Researcher: An arginine stands out from a strand of our target, a DUF3168 domain-containing protein, in a site flanked by loops with hydrophobic side chains. The binder is a nanobody, numbered sequentially rather than by an antibody scheme.

Target: MAGRFPDALDAIEHILAGLVATVRWMPAQLDVLPVAHIRRRSGQSPTVTWQRTVRVQVDVYGQDRDATELVAEQVRDRLENHGGPHITPAGVIDRITVDLEPADTPFIADDLSLITLTVSAVCRATH

Starting binder: EVQLVESGGGLVQAGGSLRLSCVASGIDISDDPMAWYRQPPGNERDWVATIIAESTYYADSVKGRFTVSRDNAKNTLYLQMNSLEPEDTATYYCWDVTGNIWGQGTLVTVSS

The predicted pose of the binder on its target:
């Protein structure tokens, strides 16, 4: 019987805990900054029964542009690994690779900055 | 093909109203931060309004007169423009911030 894959977004929330507040759905008001909004993007492909790749977009909002870029780089570094899995209460992610490096956006509002990146998370099935 | 297409521009007298639409195709904009920019003739693009989830943000020059909104079922962003002034004359652009996709613009002309 095939195992179940972890929810990649739940696992990533655990990985980012303590670094930045992470949400799957944007709140009606952006009262707490910085915050990372995470969501799946298209391009997830079926693989073998024990492994699945999930593409995740991470949008980091903050007040100060330089501080927001620093947080986004810290998120990038925390997510990427070079040989060890992320073992979380929500499951195991074998590898995260950065598809699109943190990138600036043009002005979007007074005292609000947005830096976005995209990663691919290779998830391991469990029983 | 991914596209944003603005419409609803035209000629209107000062004090009038217009509603601009920006229809997205090839991309789902429901969760994306979306913005309106405008470019007056002979000038740089200026920020007008931004919507993130349900939060809205406006340039000082348009606060109280313009309202940004979206209809996720129609994959469409709107800009309601009331109490228009000649200084609002510009080409208006829709922008998907995280996708970094711009529309081609719709011209608004406000005559006195």
């Amino acid at each position: 019987m095939a195992g179940r894959f972890p929810d990649a977004l739940d696992a990533i929330e655990h990985i980012l805990a303590g670094l930045v507040a992470t949400v799957r759905w944007m709140p009606a008001q952006l009262d707490v900054l910085p915050v990372a909004h995470i969501r799946r993007r298209s391009g997830q492909s079926p693989t073998v029964t024990w492994q699945r790749t999930v593409r995740v977009q991470v949008d980091v909002y903050g007040q100060d542009r330089d501080a927001t870029e620093l947080v986004a780089e810290q998120v990038r570094d925390r997510l990427e690994n070079h040989g060890g899995p992320h073992i979380t209460p929500a499951g195991v992610i074998d590898r995260i690779t950065v598809d699109l490096e943190p990138a600036d956006t043009p002005f979007i509002a007074d005292d609000l900055s947005l830096i976005t990146l995209t990663v691919s998370a290779v998830c391991r099935a469990t029983h | 093909e991914v596209q944003l297409v603005e419409s609803g521009g035209g000629l209107v007298q000062a004090g009038g109203s217009l509603r601009l639409s920006c229809v997205a195709s090839g991309i789902d904009i429901s969760d994306d931060p979306m913005a309106w920019y405008r470019q007056p003739p002979g000038n740089e693009r200026d920020w007008v309004a931004t919507i993130i989830a349900e939060s809205t943000y406006y340039a000082d020059s348009v606060k109280g007169r313009f309202t940004v909104s979206r209809d996720n079922a129609k994959n469409t962003l709107y800009l309601q423009m009331n109490s228009l002034e000649p200084e609002d004359t510009a080409t208006y652009y829709c922008w998907d911030v995280t996708g970094n996709i711009w529309g081609q613009g719709t011209l608004v002309t406000v005559s006195s």

How do they meet?

Modeller: Every structure here is predicted, and every effect reflects a computed assessment of the interface, not a measurement. That arginine, target R39, forms a salt bridge with binder D32 in CDR1 and a hydrogen bond with T98 in CDR3. CDR2 lies against target A28, L30 and Y61, while the binder's framework residues Y37 and W47 meet the target loop from F107 to A109. Each trial edits the best binder so far, which we call the reference.

Researcher: What does P33D+T50S+S55Y do?

Modeller: It scores far below the starting design, with no reliable placement on the target. In the reference, binder P33 grazes target Y61 and L114, while T50 and S55 hydrogen-bond to the target backbone at I108 and A28. A charge beside hydrophobic residues may be costly, but the edits cannot be separated.

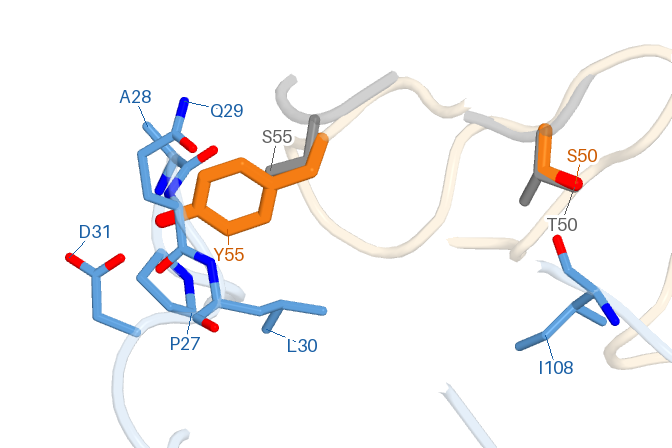
S55Y and T50S overlaid on the earlier pose near target A28, L30 and I108, with old side chains gray, new ones orange and target residues blue. Throughout, dashed lines are the polar contacts of just the one model drawn; the text follows the consensus of the predictions, so the two can differ.

Researcher: And D32T+P33D+I52G?

Modeller: The modelled interaction gets much weaker, and the pose is uncertain. Threonine lacks the charge that binder D32 offers target R39, and glycine has no side chain to replace I52 against target L30 and Y61. Either loss could matter, as could the aspartate.

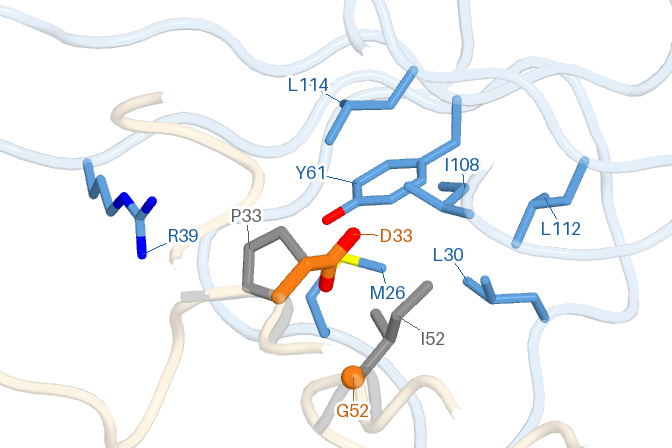
I52G and P33D overlaid on the earlier pose, with target L30, Y61 and L114.

Researcher: What about D32F+P33R+I52T at the same positions?

Modeller: This also lands far below the reference, without a dependable pose. The acid facing target R39 is again removed, and binder position 33 again carries a charge, though any explanation is tentative.

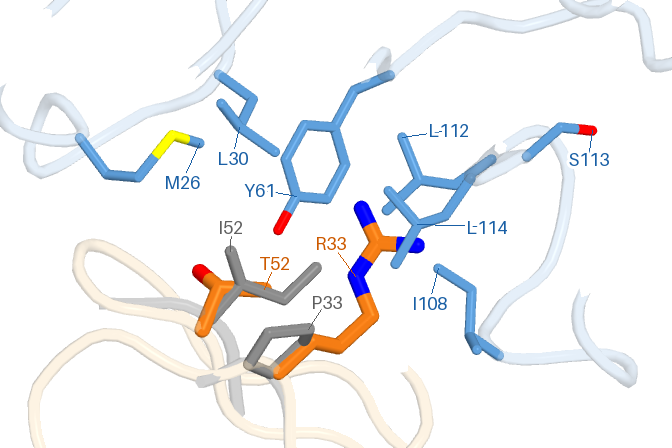
P33R and I52T overlaid on the earlier pose, near target L30, Y61 and L114.

Researcher: How does P33A+Y57F+T98K fare?

Modeller: It scores below the reference, and its contacts cannot be trusted. Binder Y57, which rests on target A109 and L112, loses its hydroxyl. Lysine replaces a hydrogen-bond partner of target R39 with a like charge, a plausible but unisolated cost.

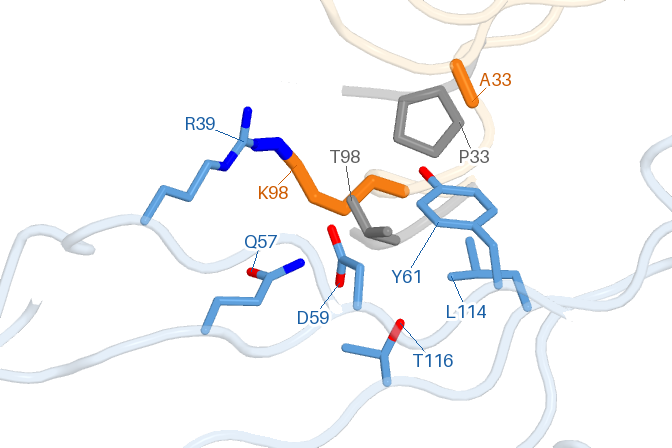
T98K and P33A with target R39, D59, Y61 and L114.

Researcher: What happens with D31N+Y57R+G99N?

Modeller: The modelled interaction gets stronger, and this becomes the reference. Binder D31 reached target R39 through its backbone; N31 instead lies against target W25 and hydrogen-bonds to H37. Binder R57 keeps the contact with target A109 and trades L112 for a salt bridge to D111, a sensible match for an acidic loop. Binder N99 only brushes target R41, and S55 loses its hydrogen bond to target A28. Positions 31 and 57 are the likelier contributors.

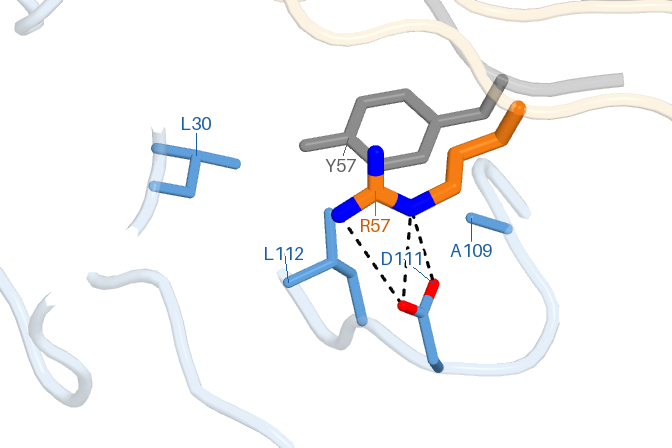
Y57R beside target A109, D111 and L112.

Researcher: From there, N31F+T98Q+N99E?

Modeller: That scores below the new reference. Binder Q98 hydrogen-bonds to target H37, R39 and D59, and E99 forms salt bridges with target R39 and R41. However, F31 has no lasting contact where asparagine engaged target W25 and H37. That loss may outweigh the new polar pairings, which must also pay for shedding water.

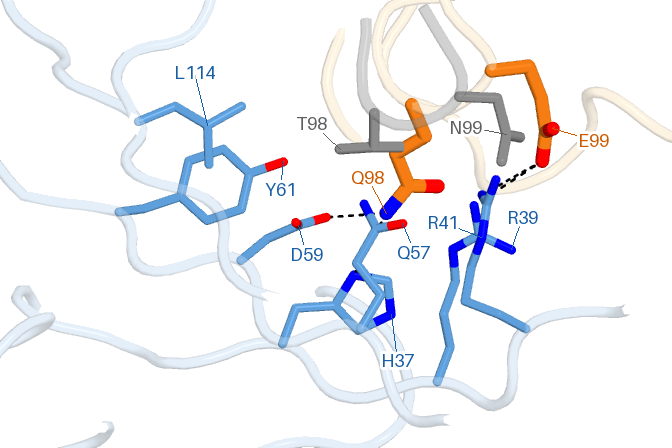
T98Q and N99E among target H37, R39, R41 and D59.

Researcher: And N31M+T50F+E54D?

Modeller: It scores about level, so the reference stays. Binder M31 spreads over target W25, H37 and R39, and F50 covers target I108 and L112 without threonine's hydrogen bond. Binder D54 still touches target A28 but loses the backbone bond. Added packing may offset the lost polar contacts.

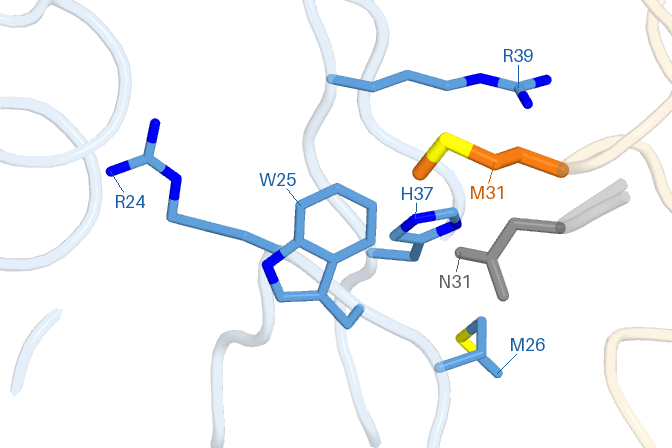
N31M with target W25, H37 and R39.

Researcher: What comes of D32W+W95V+V97Q?

Modeller: A weaker modelled interaction. Binder W32 leans on target R39 but cannot form a salt bridge. In CDR3, the smaller V95 no longer reaches target P106, and Q97 only skims target T105 and I108, where valine sat snugly. Charge pairing and hydrophobic cover shrink together, so either could be responsible.

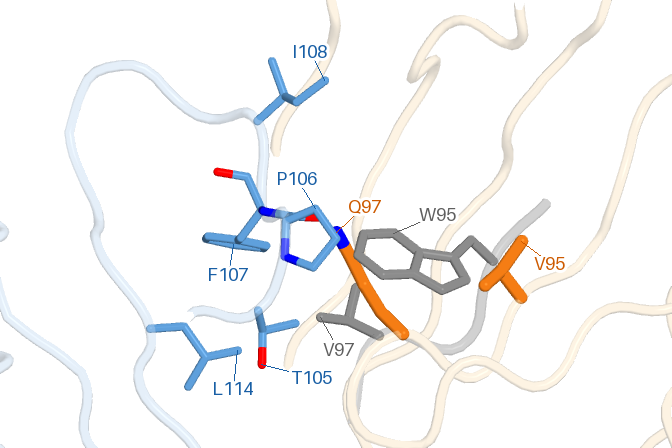
V97Q and W95V facing target T105, P106 and I108.

Researcher: How about N31L+D32Y+T98R?

Modeller: It falls far below the reference. Binder L31 and Y32 make only glancing contact, giving up the hydrogen bond to target H37 and the salt bridge to R39. Binder R98 gains a salt bridge with target D59 but sits near the positive R41. Removing an acid and adding a base probably suits this arginine-bearing surface poorly.

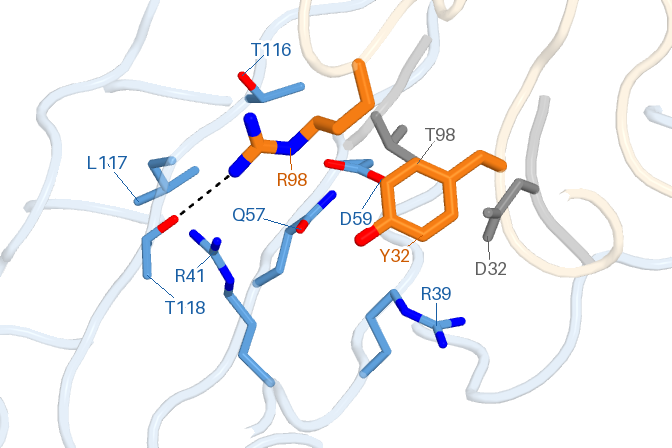
T98R and D32Y near target R39, R41 and D59.

Researcher: In CDR2, what does A53P+E54V+S55A give?

Modeller: The modelled interaction weakens. Binder P53 keeps target M26 but leaves A28. Binder V54 settles against target M26, P27 and L30 without the former backbone bond to A28, and A55 loses target L30. Proline and a branched valine restrict the backbone, so they may reshape this turn unfavorably.

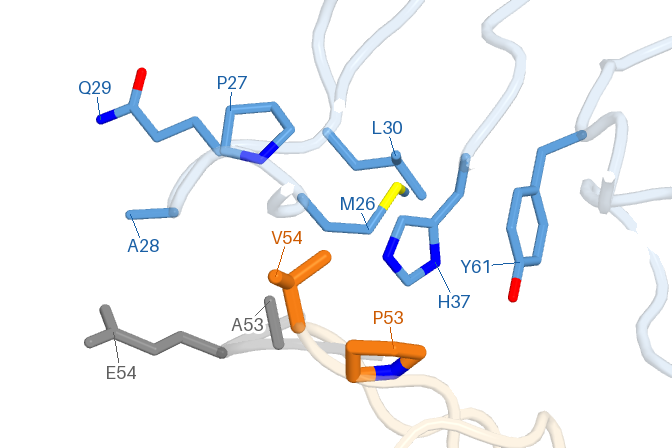
E54V and A53P beside target M26, P27, A28 and L30.

Researcher: And D28E+P33A+A53G?

Modeller: This scores far above the reference and replaces it. Binder position 28 has no stable contact before or after. Binder A33 just grazes target Y61, and G53 touches target M26 and A28 more lightly than alanine did. Elsewhere, binder N31 gains a hydrogen bond to the target's R24 backbone, and T98 shifts its packing from target D59 to R39. The contacts do not readily explain so large a gain; more flexible loops may settle better.

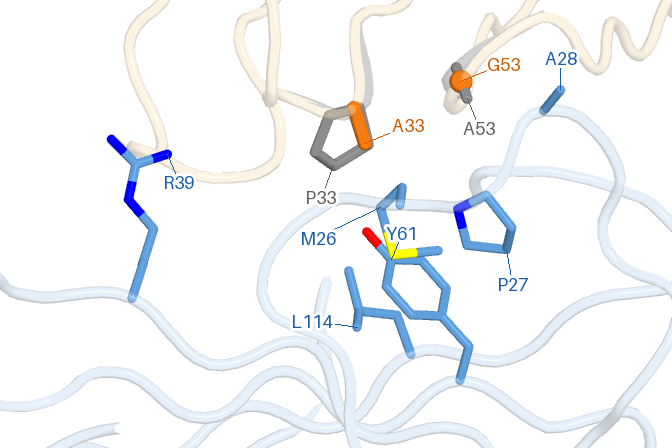
A53G and P33A with target M26, A28 and Y61.

Researcher: What does R57N do alone?

Modeller: The modelled interaction becomes much weaker. Asparagine still touches target A109, but the salt bridge to D111 disappears. Binder I52 also loses target Y61, and S55 loses target L30. This single edit suggests that arginine's reach and charge help seat all of CDR2.

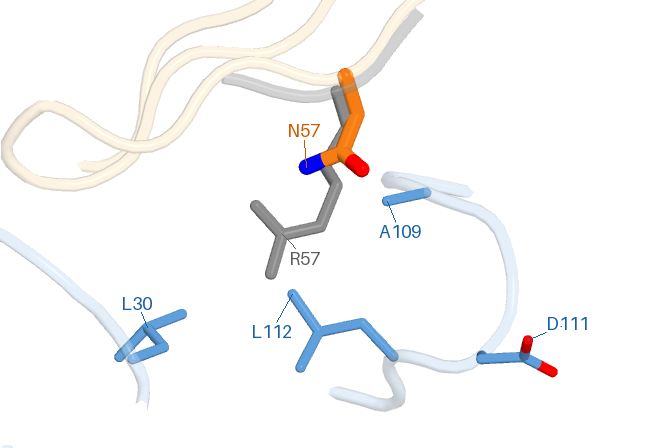
R57N near target A109 and D111.

Researcher: What about N31I+I52T+G53E?

Modeller: It scores far below the reference, and no pose is convincing. Isoleucine cannot reproduce the side-chain hydrogen bonding of binder N31. Threonine offers less hydrophobic surface to target M26, L30 and Y61, and glutamate adds bulk and charge beside target P27. Any of these could contribute.

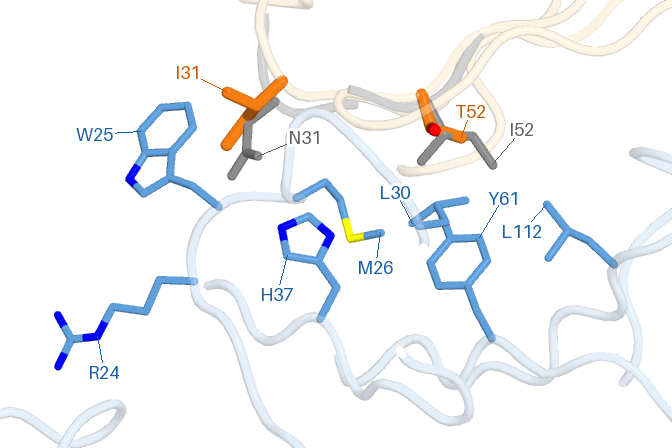
I52T and N31I overlaid on the earlier pose, with target W25, M26, L30, H37 and Y61.

Researcher: And S30V+A33S+R57H?

Modeller: That comes in below the reference. Binder V30 sits more firmly on target W25, and S33 gains a hydrogen bond to target Y61. But H57 keeps only target A109, losing D111. As with asparagine, the missing salt bridge is the likely cost.

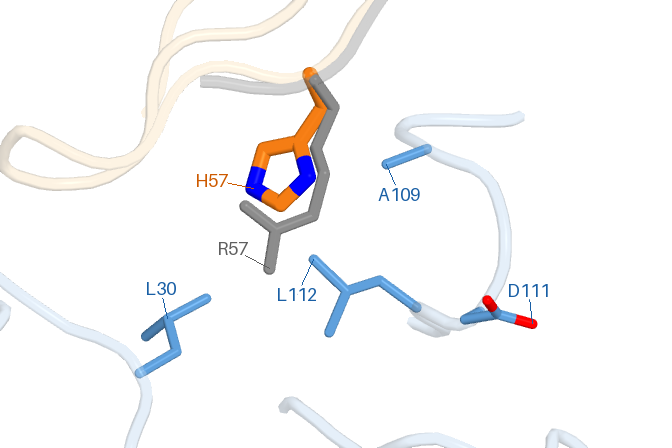
R57H beside target A109 and D111.

Researcher: How does S55E compare?

Modeller: The modelled interaction gets weaker. Binder S55 had a backbone-to-backbone bond with target A28. Glutamate instead lies along target Q29 and L30 and bonds to the L30 backbone, but it approaches the target's own D31. Repulsion between the acids, or the lost A28 bond, may explain it.

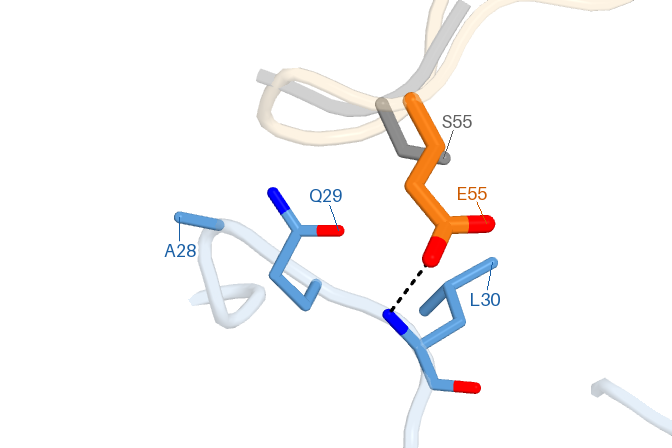
S55E with target A28, Q29 and L30.

Researcher: What is the effect of W95M?

Modeller: Essentially no change, and the reference keeps tryptophan. Methionine retains target P106 but not I108, while binder Y37 picks up contact with P106. Binder N31 also loses its hydrogen bonds to target R24 and H37. A sizeable hydrophobic side chain seems sufficient at 95.

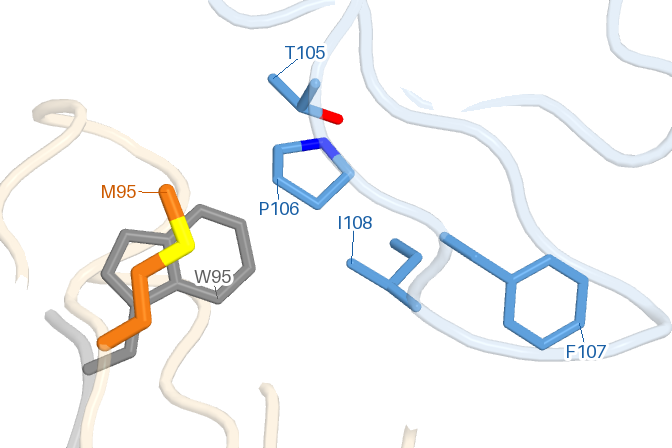
W95M facing target P106 and I108.

Researcher: And T98N?

Modeller: It scores above the reference and is carried forward. Like threonine, asparagine rests against target R39 and bonds through its backbone to Q57, but it adds hydrogen bonds to target R39, D59 and Y61. An amide both donates and accepts, which probably suits this mix of base, acid and hydroxyl. Binder N31 also gains a backbone bond to target R39.

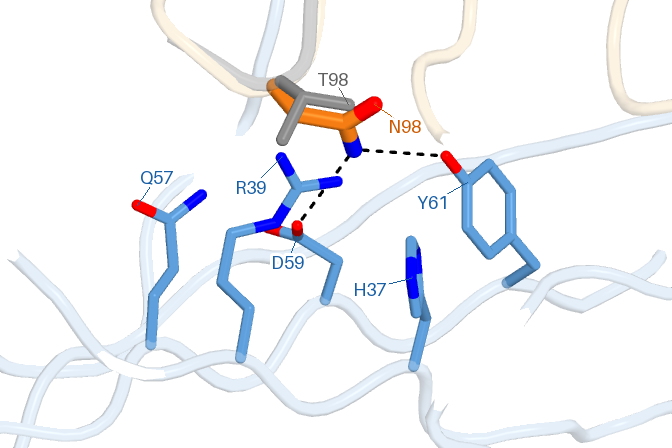
T98N among target R39, Q57, D59 and Y61.

Researcher: What does N98L do there?

Modeller: It drops far below the new reference. Leucine is similar in size and contacts target R39 and D59, but the side-chain hydrogen bonds vanish. Binder N31 also loses its bonds to target R24, H37 and R39. Filling the space appears insufficient when the neighbors need polar partners.

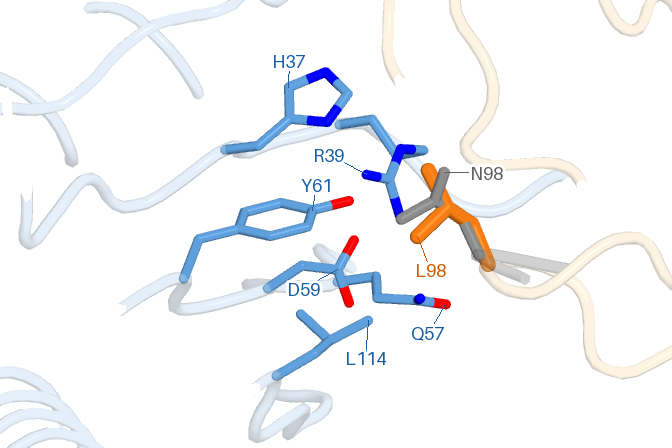
N98L with target R39, D59 and Y61.

Researcher: And N31K?

Modeller: The modelled interaction gets much weaker. Lysine keeps the contact with target W25 and the backbone bond to R39, but loses the hydrogen bonds to target R24, M26 and H37. Since methionine was tolerated here in a combined trial, positive charge near the target's arginines may add to the cost.

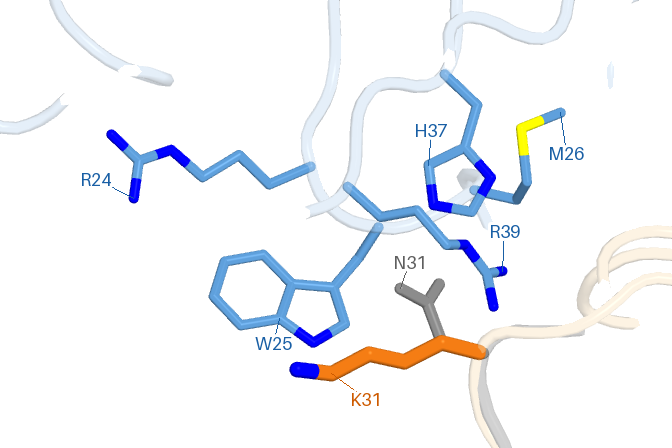
N31K near target R24, W25, H37 and R39.

Researcher: Which design is best overall?

Modeller: The one carrying D28E+D31N+P33A+A53G+Y57R+T98N+G99N. It scores far above the start, with a confidently predicted interface.

Final binder: EVQLVESGGGLVQAGGSLRLSCVASGIEISNDAMAWYRQPPGNERDWVATIIGESTRYADSVKGRFTVSRDNAKNTLYLQMNSLEPEDTATYYCWDVNNNIWGQGTLVTVSS

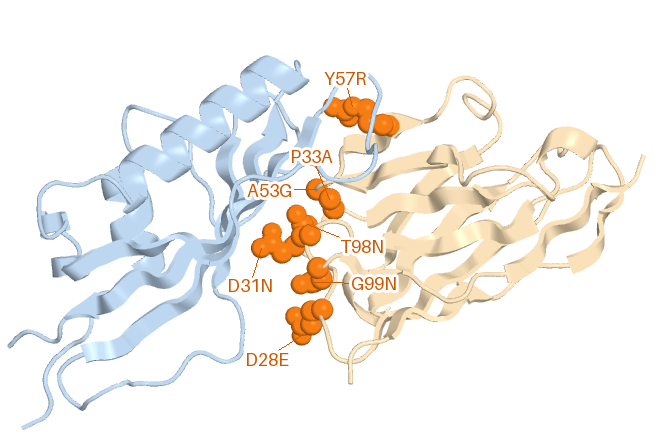
The whole final complex, with the target pale blue, the binder pale orange and side chains that differ from the start as orange spheres.

Researcher: So what does this target want from a binder?

Modeller: The predictions favor asparagine at binder position 98 for target R39, D59 and Y61, asparagine at 31 for target H37 and the backbone around W25, and arginine at 57 for target D111. Single edits support each choice.

With less direct evidence, they favor an acid at binder 32 facing target R39, a hydrophobic side chain at 52, and small residues at 33 and 53. Binder Y37, W47, T50, W95 and V97 cover the target loop around I108, although 37 and 47 are never varied and 95 accepts methionine.

The predictions disfavor lysine at binder 31, leucine at 98, glutamate at 55 and losing the salt bridge at 57. Combined edits also caution against a charge at 33 or a base at 98. A new contact is worth weighing against the hydrogen bond or charge pair it displaces.